Scientist: The site centers on a serine at the start of a target helix, just after an aspartate, with hydrophobic side chains and arginines nearby. The target is an anti-sigma factor antagonist from a Thermoleophilaceae bacterium: MKLFSVEIAQRDGGIDVALSGEIDLSTIEELQERLKTPLEDDPGLIVLDLREVSFLDSSGLRLILRLNKRQEEGGGRLVLVRGGRRVARVLEVTGTDRQLEQVDDPAEIAAP

The starting design is a helical minibinder of 63 residues: SEEMKEFILESIEAVKQVEDPDIIFAIFNEALFSYREENEEGPNMEEKELVQEMFKIVMEKVQ

The predicted pose of the binder on its target:
């Protein structure tokens, strides 16, 4: 079982946000707090890496959709790196997979 | 299943009557994950449409 963690790194024109563990009602406030300061910098690209996420619930999905709306309204992008089957099923069942840009490998998003 | 559809419909009505976001998320999570744990094939088309309807209501209420 992976412990919840958030790793945020700068990239040209944006940020990489790597999530680990469970993103749910018990962890969502910590995730929001960790994102507060980076989001104030108004990053043009947010790469949200879900590869190490073991579980995603509706509160986590709401956060993802709010980030996507923020980026669209600001003229930027949100790109998800696809998680495992459990996470992918949440996006599929809710229909949100059709609303979100996703890639299998972060290298697909940008080359230096 | 017909029992799962009835459960989802009841969950939809429940989220409409609750204002506390934490309770709303809990109701939706129960519907979302009870269904997933029951069958590896996942919901059929009609059940999926109901889940998506409930999700829209939830997101409008919790913004």
């Amino acid at each position: 079982m992976k412990l919840f963690s958030v790793e945020i790194a700068q990239r040209d024109g944006g940020i990489d946000v790597a999530l680990s563990g469970e993103i749910d009602l018990s962890t969502i406030e910590e995730l929001q707090e960790r994102l507060k300061t980076p989001l104030e910098d108004d990053p043009g690209l947010i790469v949200l890496d879900l590869r190490e996420v073991s579980f995603l619930d509706s509160s986590g999905l709401r956060l993802i959709l709010r980030l996507n709306k923020r980026q669209e309204e600001g003229g930027g992008r949100l790109v998800l790196v696809r998680g495992g089957r459990r996470v992918a099923r949440v996006l599929e069942v809710t229909g949100t997979d059709r609303q979100l840009e996703q890639v299998d490998d972060p290298a697909e998003i940008a080359a230096p | 299943s017909e029992e799962m559809k009835e459960f989802i419909l009841e969950s939809i009505e429940a989220v409409k009557q609750v204002e506390d976001p934490d309770i709303i998320f809990a109701i939706f999570n129960e519907a979302l994950f009870s269904y997933r744990e029951e069958n590896e094939e996942g919901p059929n088309m009609e059940e999926k449409e109901l889940v998506q309807e409930m999700f829209k209501i939830v997101m409008e209420k919790v913004q």

Colleague: That serine is the target's S58, which lies against the binder's second helix. All structures and binding outcomes here are computer predictions, not measurements. Each trial is compared with the reference, the best design up to that point.

Scientist: The first trial is V62→K. The binder's V62, in its third helix, rests against the target's R62 and makes a backbone hydrogen bond to it. What happens?

Colleague: The modelled interface deteriorates sharply. The variant cannot be placed reliably, so its contacts are unknown. A positive lysine beside a positive arginine is a plausible cause.

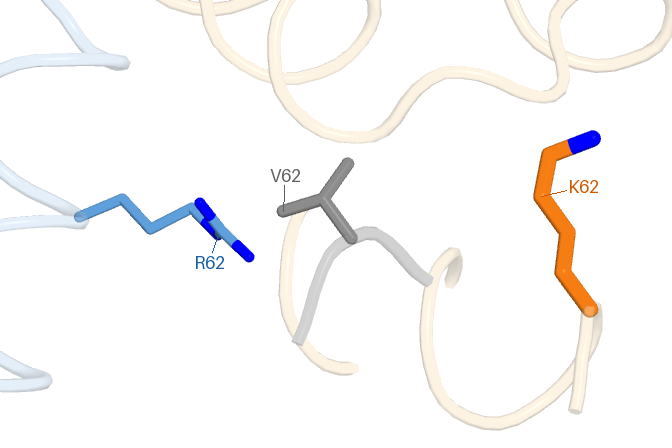
V62→K laid onto the earlier design's pose beside target R62, with the old side chain gray, the new one orange and target residues blue. Each close-up shows one of several predicted models, with close polar atoms joined by dashes; the text counts only contacts that most of the models share.

Scientist: What about D22→N, in the second helix, where the aspartate only grazes the target's L25?

Colleague: It scores above the starting design and becomes the reference. The asparagine has the same marginal contact with L25. The mutation removes a negative charge, but the contacts do not explain the gain.

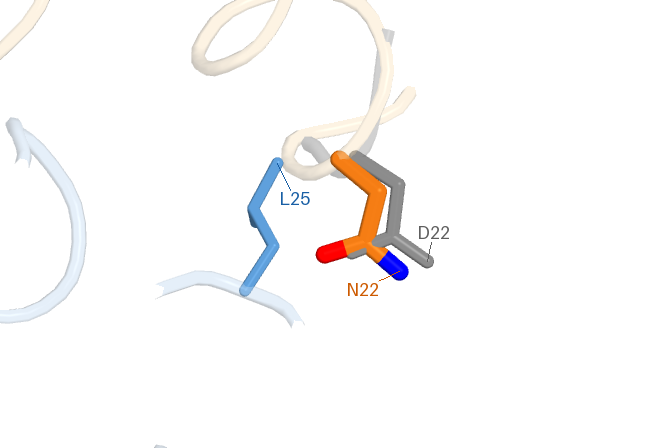
D22→N near target L25.

Scientist: P43→D changes the loop between the binder's second and third helices, where the proline leans on the target's V93. How does it fare?

Colleague: The modelled interface improves greatly, and the mutation is carried forward. D43 forms a salt bridge with the target's R89, which probably accounts for much of the gain. The binder's R36 also picks up a hydrogen bond to the backbone of target R86, while binder K48 loses its salt bridge with target E92.

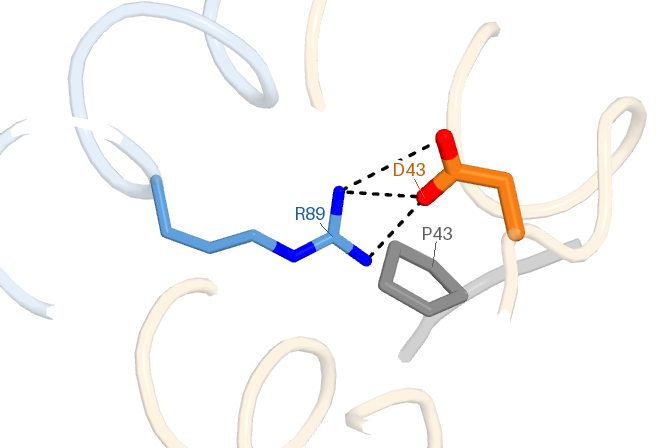
P43→D with target R89, the old binder laid onto the new pose.

Scientist: Take N29→V. This second-helix asparagine hydrogen bonds to the target's D57 and S58, including the serine's backbone. What is predicted?

Colleague: The variant scores far below the reference, with no trustworthy placement on the target. Valine's side chain cannot make hydrogen bonds, so it would presumably cover those polar groups without giving them a partner.

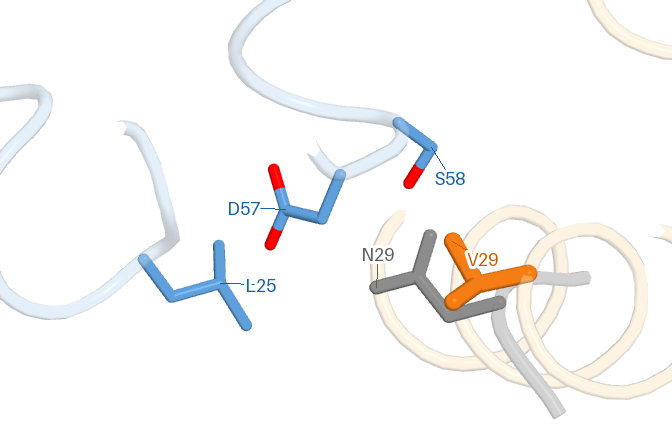
N29→V with target L25, D57 and S58.

Scientist: One turn earlier in that helix, the binder's F25 lies across the target's L25, S58, S59 and R62. What does F25→Q do?

Colleague: The modelled interface deteriorates. Glutamine keeps only the L25 contact, and a new one between binder L32 and target T94 does not compensate. A broad, flat ring seems to cover this patch better than a flexible polar chain.

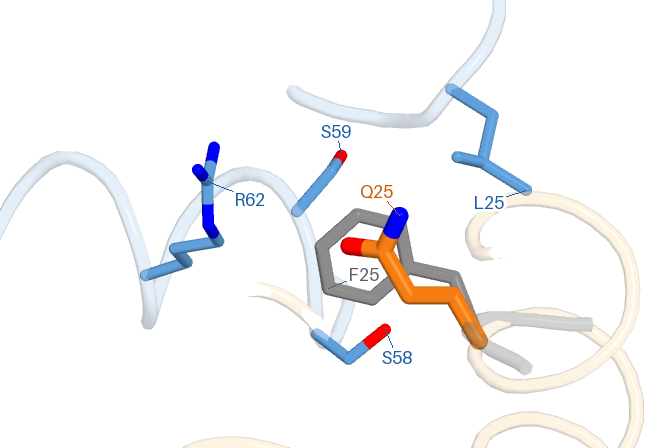
F25→Q with target L25, S58, S59 and R62.

Scientist: And D43→Y, replacing the loop aspartate that pairs with the target's R89?

Colleague: That falls far below the reference. Tyrosine finds no lasting contact with the target, and the binder's R36 loses its hydrogen bond to R86 and its packing against R89. With proline and tyrosine both well behind aspartate, the negative charge looks like the useful feature.

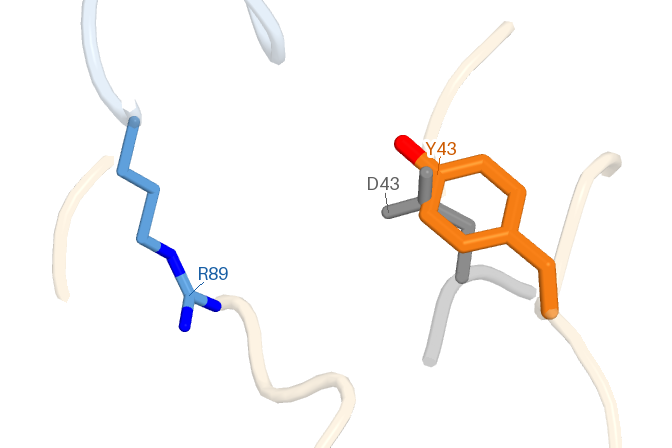
D43→Y with target R89.

Scientist: F33→K swaps a second-helix ring that sits against the target's F55 and D57. Where does that land?

Colleague: Below the reference. Lysine might have paired with D57, but it settles against nothing on the target, and the binder's R36 again loses its R86 hydrogen bond. The likely cost is giving up the ring's packing against the target's phenylalanine.

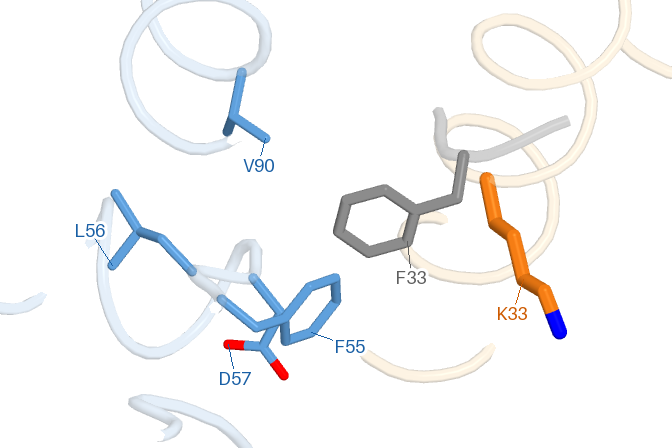
F33→K with target F55, L56, D57 and V90.

Scientist: The binder's last residue makes backbone hydrogen bonds with the target's R62 and R66. Does Q63→R matter?

Colleague: It scores level with the reference, so glutamine stays. The backbone bond to R62 persists and the one to R66 goes, while binder G42 gains one to target R89. A terminal residue interacting through its backbone probably depends little on its side chain.

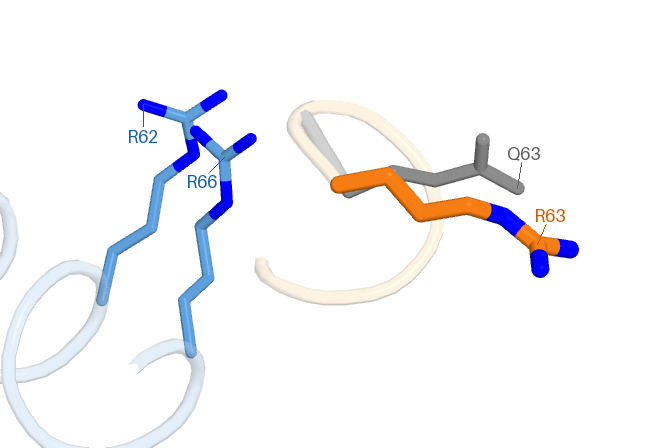
Q63→R with target R62 and R66.

Scientist: Now R36→M, in the second helix. The arginine hydrogen bonds to the backbone of target R86 and lies against R86 and R89, close to the positive charge of R86. What comes of it?

Colleague: The modelled interface improves, making this the new reference. Methionine nestles against the target's R89 and V90. Binder L32 also reaches target T94, and the K48 salt bridge with target E92 returns, although binder D43 now sits near that glutamate too. Trading a repelling charge for hydrophobic contact apparently outweighs the lost hydrogen bond.

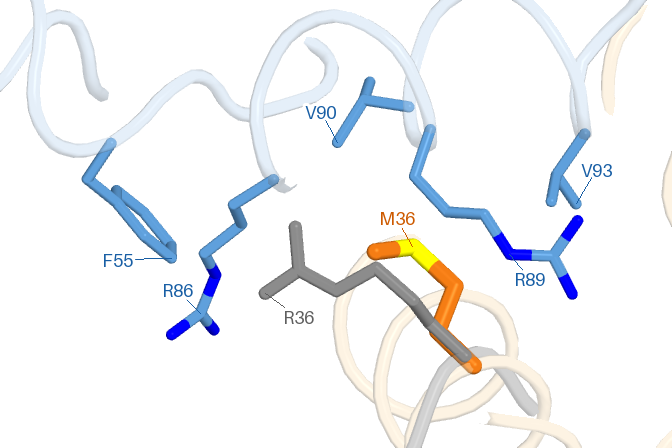
R36→M with target F55, R86, R89, V90 and V93.

Scientist: The binder's E40, in the loop, just brushes the target's R85. How does E40→V compare?

Colleague: The score is essentially unchanged, and the mutation is not kept. Valine has no stable target contact, though binder G42 gains a backbone hydrogen bond to target R89. Unlike D43, this acidic residue seems too peripheral to contribute much.

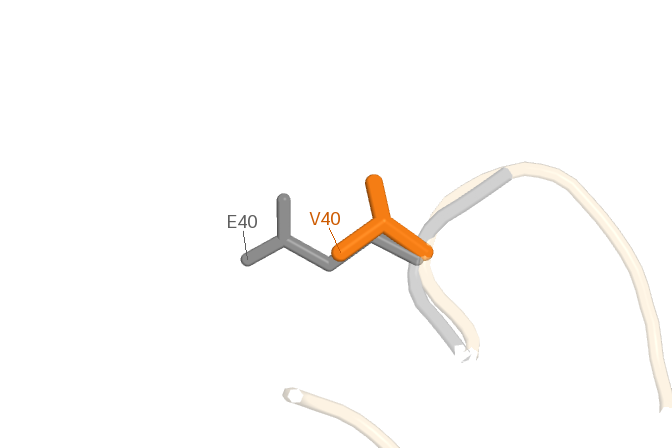
E40→V, with no target residue close enough to be drawn.

Scientist: N22→D restores the original residue where the asparagine skims the target's L25. What is the result?

Colleague: It scores about the same as the reference, which keeps asparagine. Aspartate touches L25 just as faintly. The earlier advantage of asparagine may have depended on the rest of the design or been variation between predictions, so it is weak evidence for a preference.

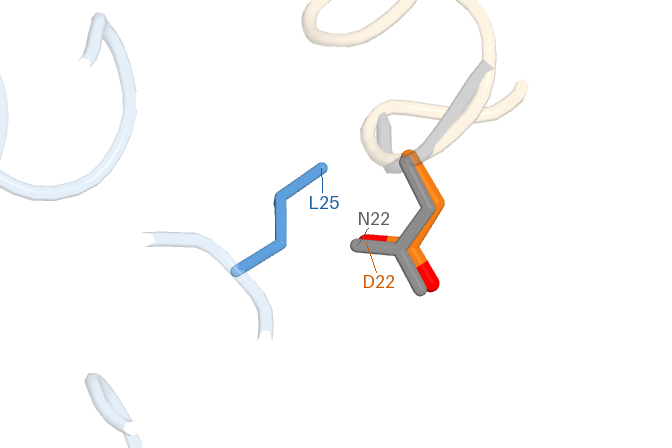
N22→D near target L25.

Scientist: What about N29→D, at the asparagine that hydrogen bonds to the target's D57 and S58?

Colleague: The modelled interface holds steady, and N29 stays. Aspartate keeps the hydrogen bonds to the side chain and backbone of S58, but loses the one to D57 and puts a like charge beside it. Binder Q52 also gains a hydrogen bond to target R98. Keeping the serine bonded with a side chain of similar shape appears to be enough.

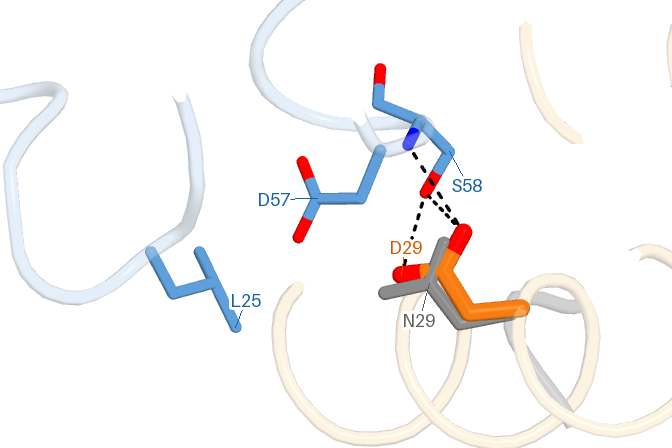
N29→D with target L25, D57 and S58.

Scientist: And N29→R, putting a long, positive side chain in place of that same partner of D57 and S58?

Colleague: It scores far below the reference. Arginine forms a salt bridge with the target's D57 and touches its F55, but the bonds to S58 vanish. Binder F33 also loses contact with D57, and binder M59 with target L65. Taken with valine and aspartate, this suggests that a compact fit to S58 matters more than complementing the charge of D57.

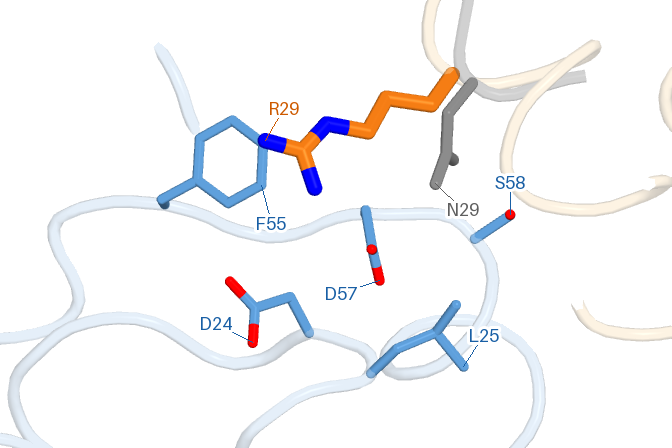
N29→R with target D24, L25, F55, D57 and S58.

Scientist: The binder has its own F55, in the third helix, lying on the target's L61, L65, T94 and T96. What does F55→T do?

Colleague: There is no appreciable change in score, and phenylalanine is retained. Threonine touches only T94, and binder F28 loses its contact with that residue. However, binder M59 now reaches target L61, and binder Q52 meets target G95 and hydrogen bonds to R98. These neighbors may make up for the missing ring.

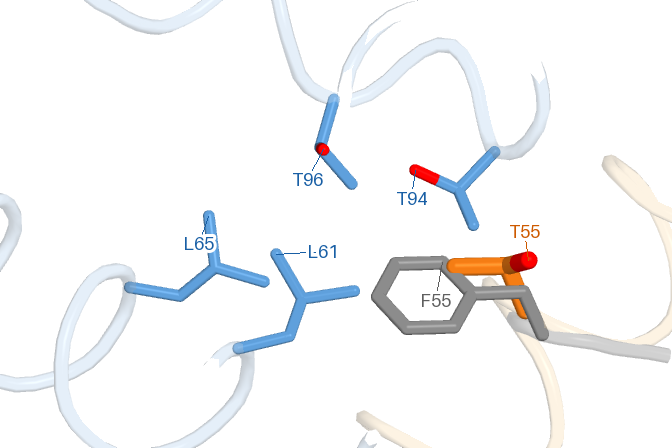
Binder F55→T with target L61, L65, T94 and T96.

Scientist: Back in the second helix, the binder's M36 rests on the target's R89 and V90. How about M36→V?

Colleague: The two score alike, so methionine remains. Valine keeps the R89 contact and loses V90. Since both are uncharged, the earlier gain probably owes more to removing arginine than to methionine's particular reach.

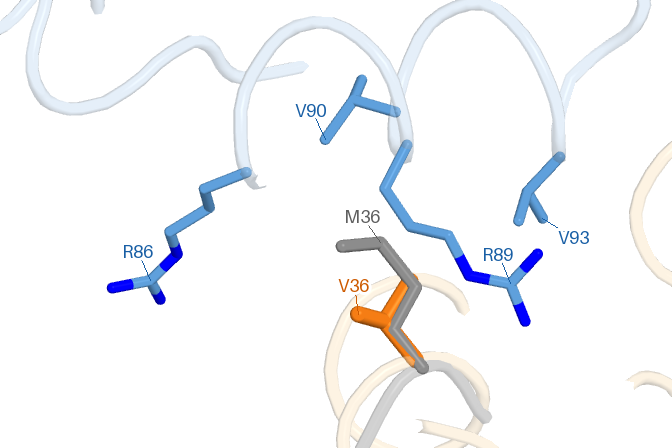
M36→V with target R86, R89, V90 and V93.

Scientist: With F55→K, lysine replaces the binder ring that covers the target's L61, L65, T94 and T96. How does that go?

Colleague: The modelled interface deteriorates. Lysine touches T94 and hydrogen bonds to the target's Q99. As with threonine, binder M59 gains L61 and binder F28 loses T94, but this time binder V51 also loses target V93. Because threonine is tolerated, the ring's absence alone is an unlikely explanation. A long, charged chain probably suits this largely nonpolar patch poorly.

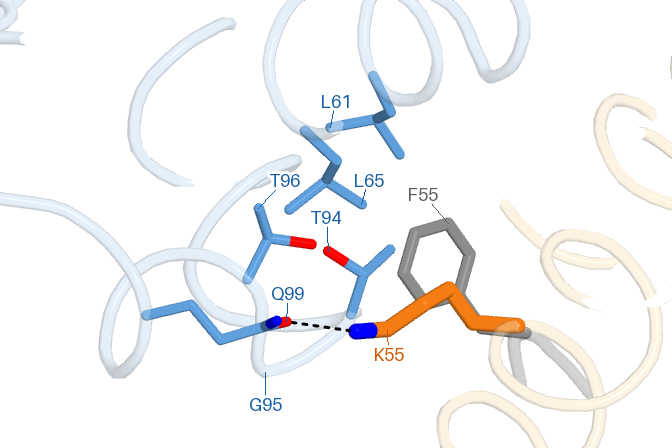
Binder F55→K with target L61, L65, T94, G95, T96 and Q99.

Scientist: Which design comes out best overall?

Colleague: The one carrying D22→N/R36→M/P43→D. It scores far above the start, and its interface is predicted with confidence: SEEMKEFILESIEAVKQVEDPNIIFAIFNEALFSYMEENEEGDNMEEKELVQEMFKIVMEKVQ

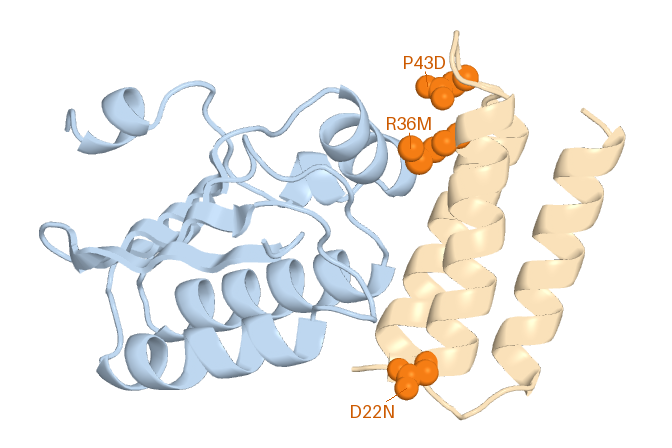
The final complex, with the target pale blue, the binder pale orange and the side chains that differ from the start as orange spheres.

Scientist: So what does this target want from a binder?

Colleague: The predictions favor a compact polar residue, asparagine or aspartate, at binder position 29 to hydrogen bond with target S58. They favor phenylalanines on either side, at 25 to cover target L25, S58, S59 and R62, and at 33 against target F55. Near the target's R89, they favor aspartate at binder position 43 for a salt bridge, and an uncharged hydrophobic residue, methionine or valine, at 36.

Binder position 55 accepts phenylalanine or threonine, while 22, 40 and 63 show little consistent preference. The binder's F28, L32, V51 and Q52 meet the target around V93 and T94, but no trial tests them.

The predictions disfavor lysine at binder positions 33, 55 and 62, arginine at 29 and 36, and glutamine at 25. Valine at 29 and tyrosine at 43 are also costly, probably because they give up the hydrogen bonds to target S58 and the salt bridge to target R89, respectively.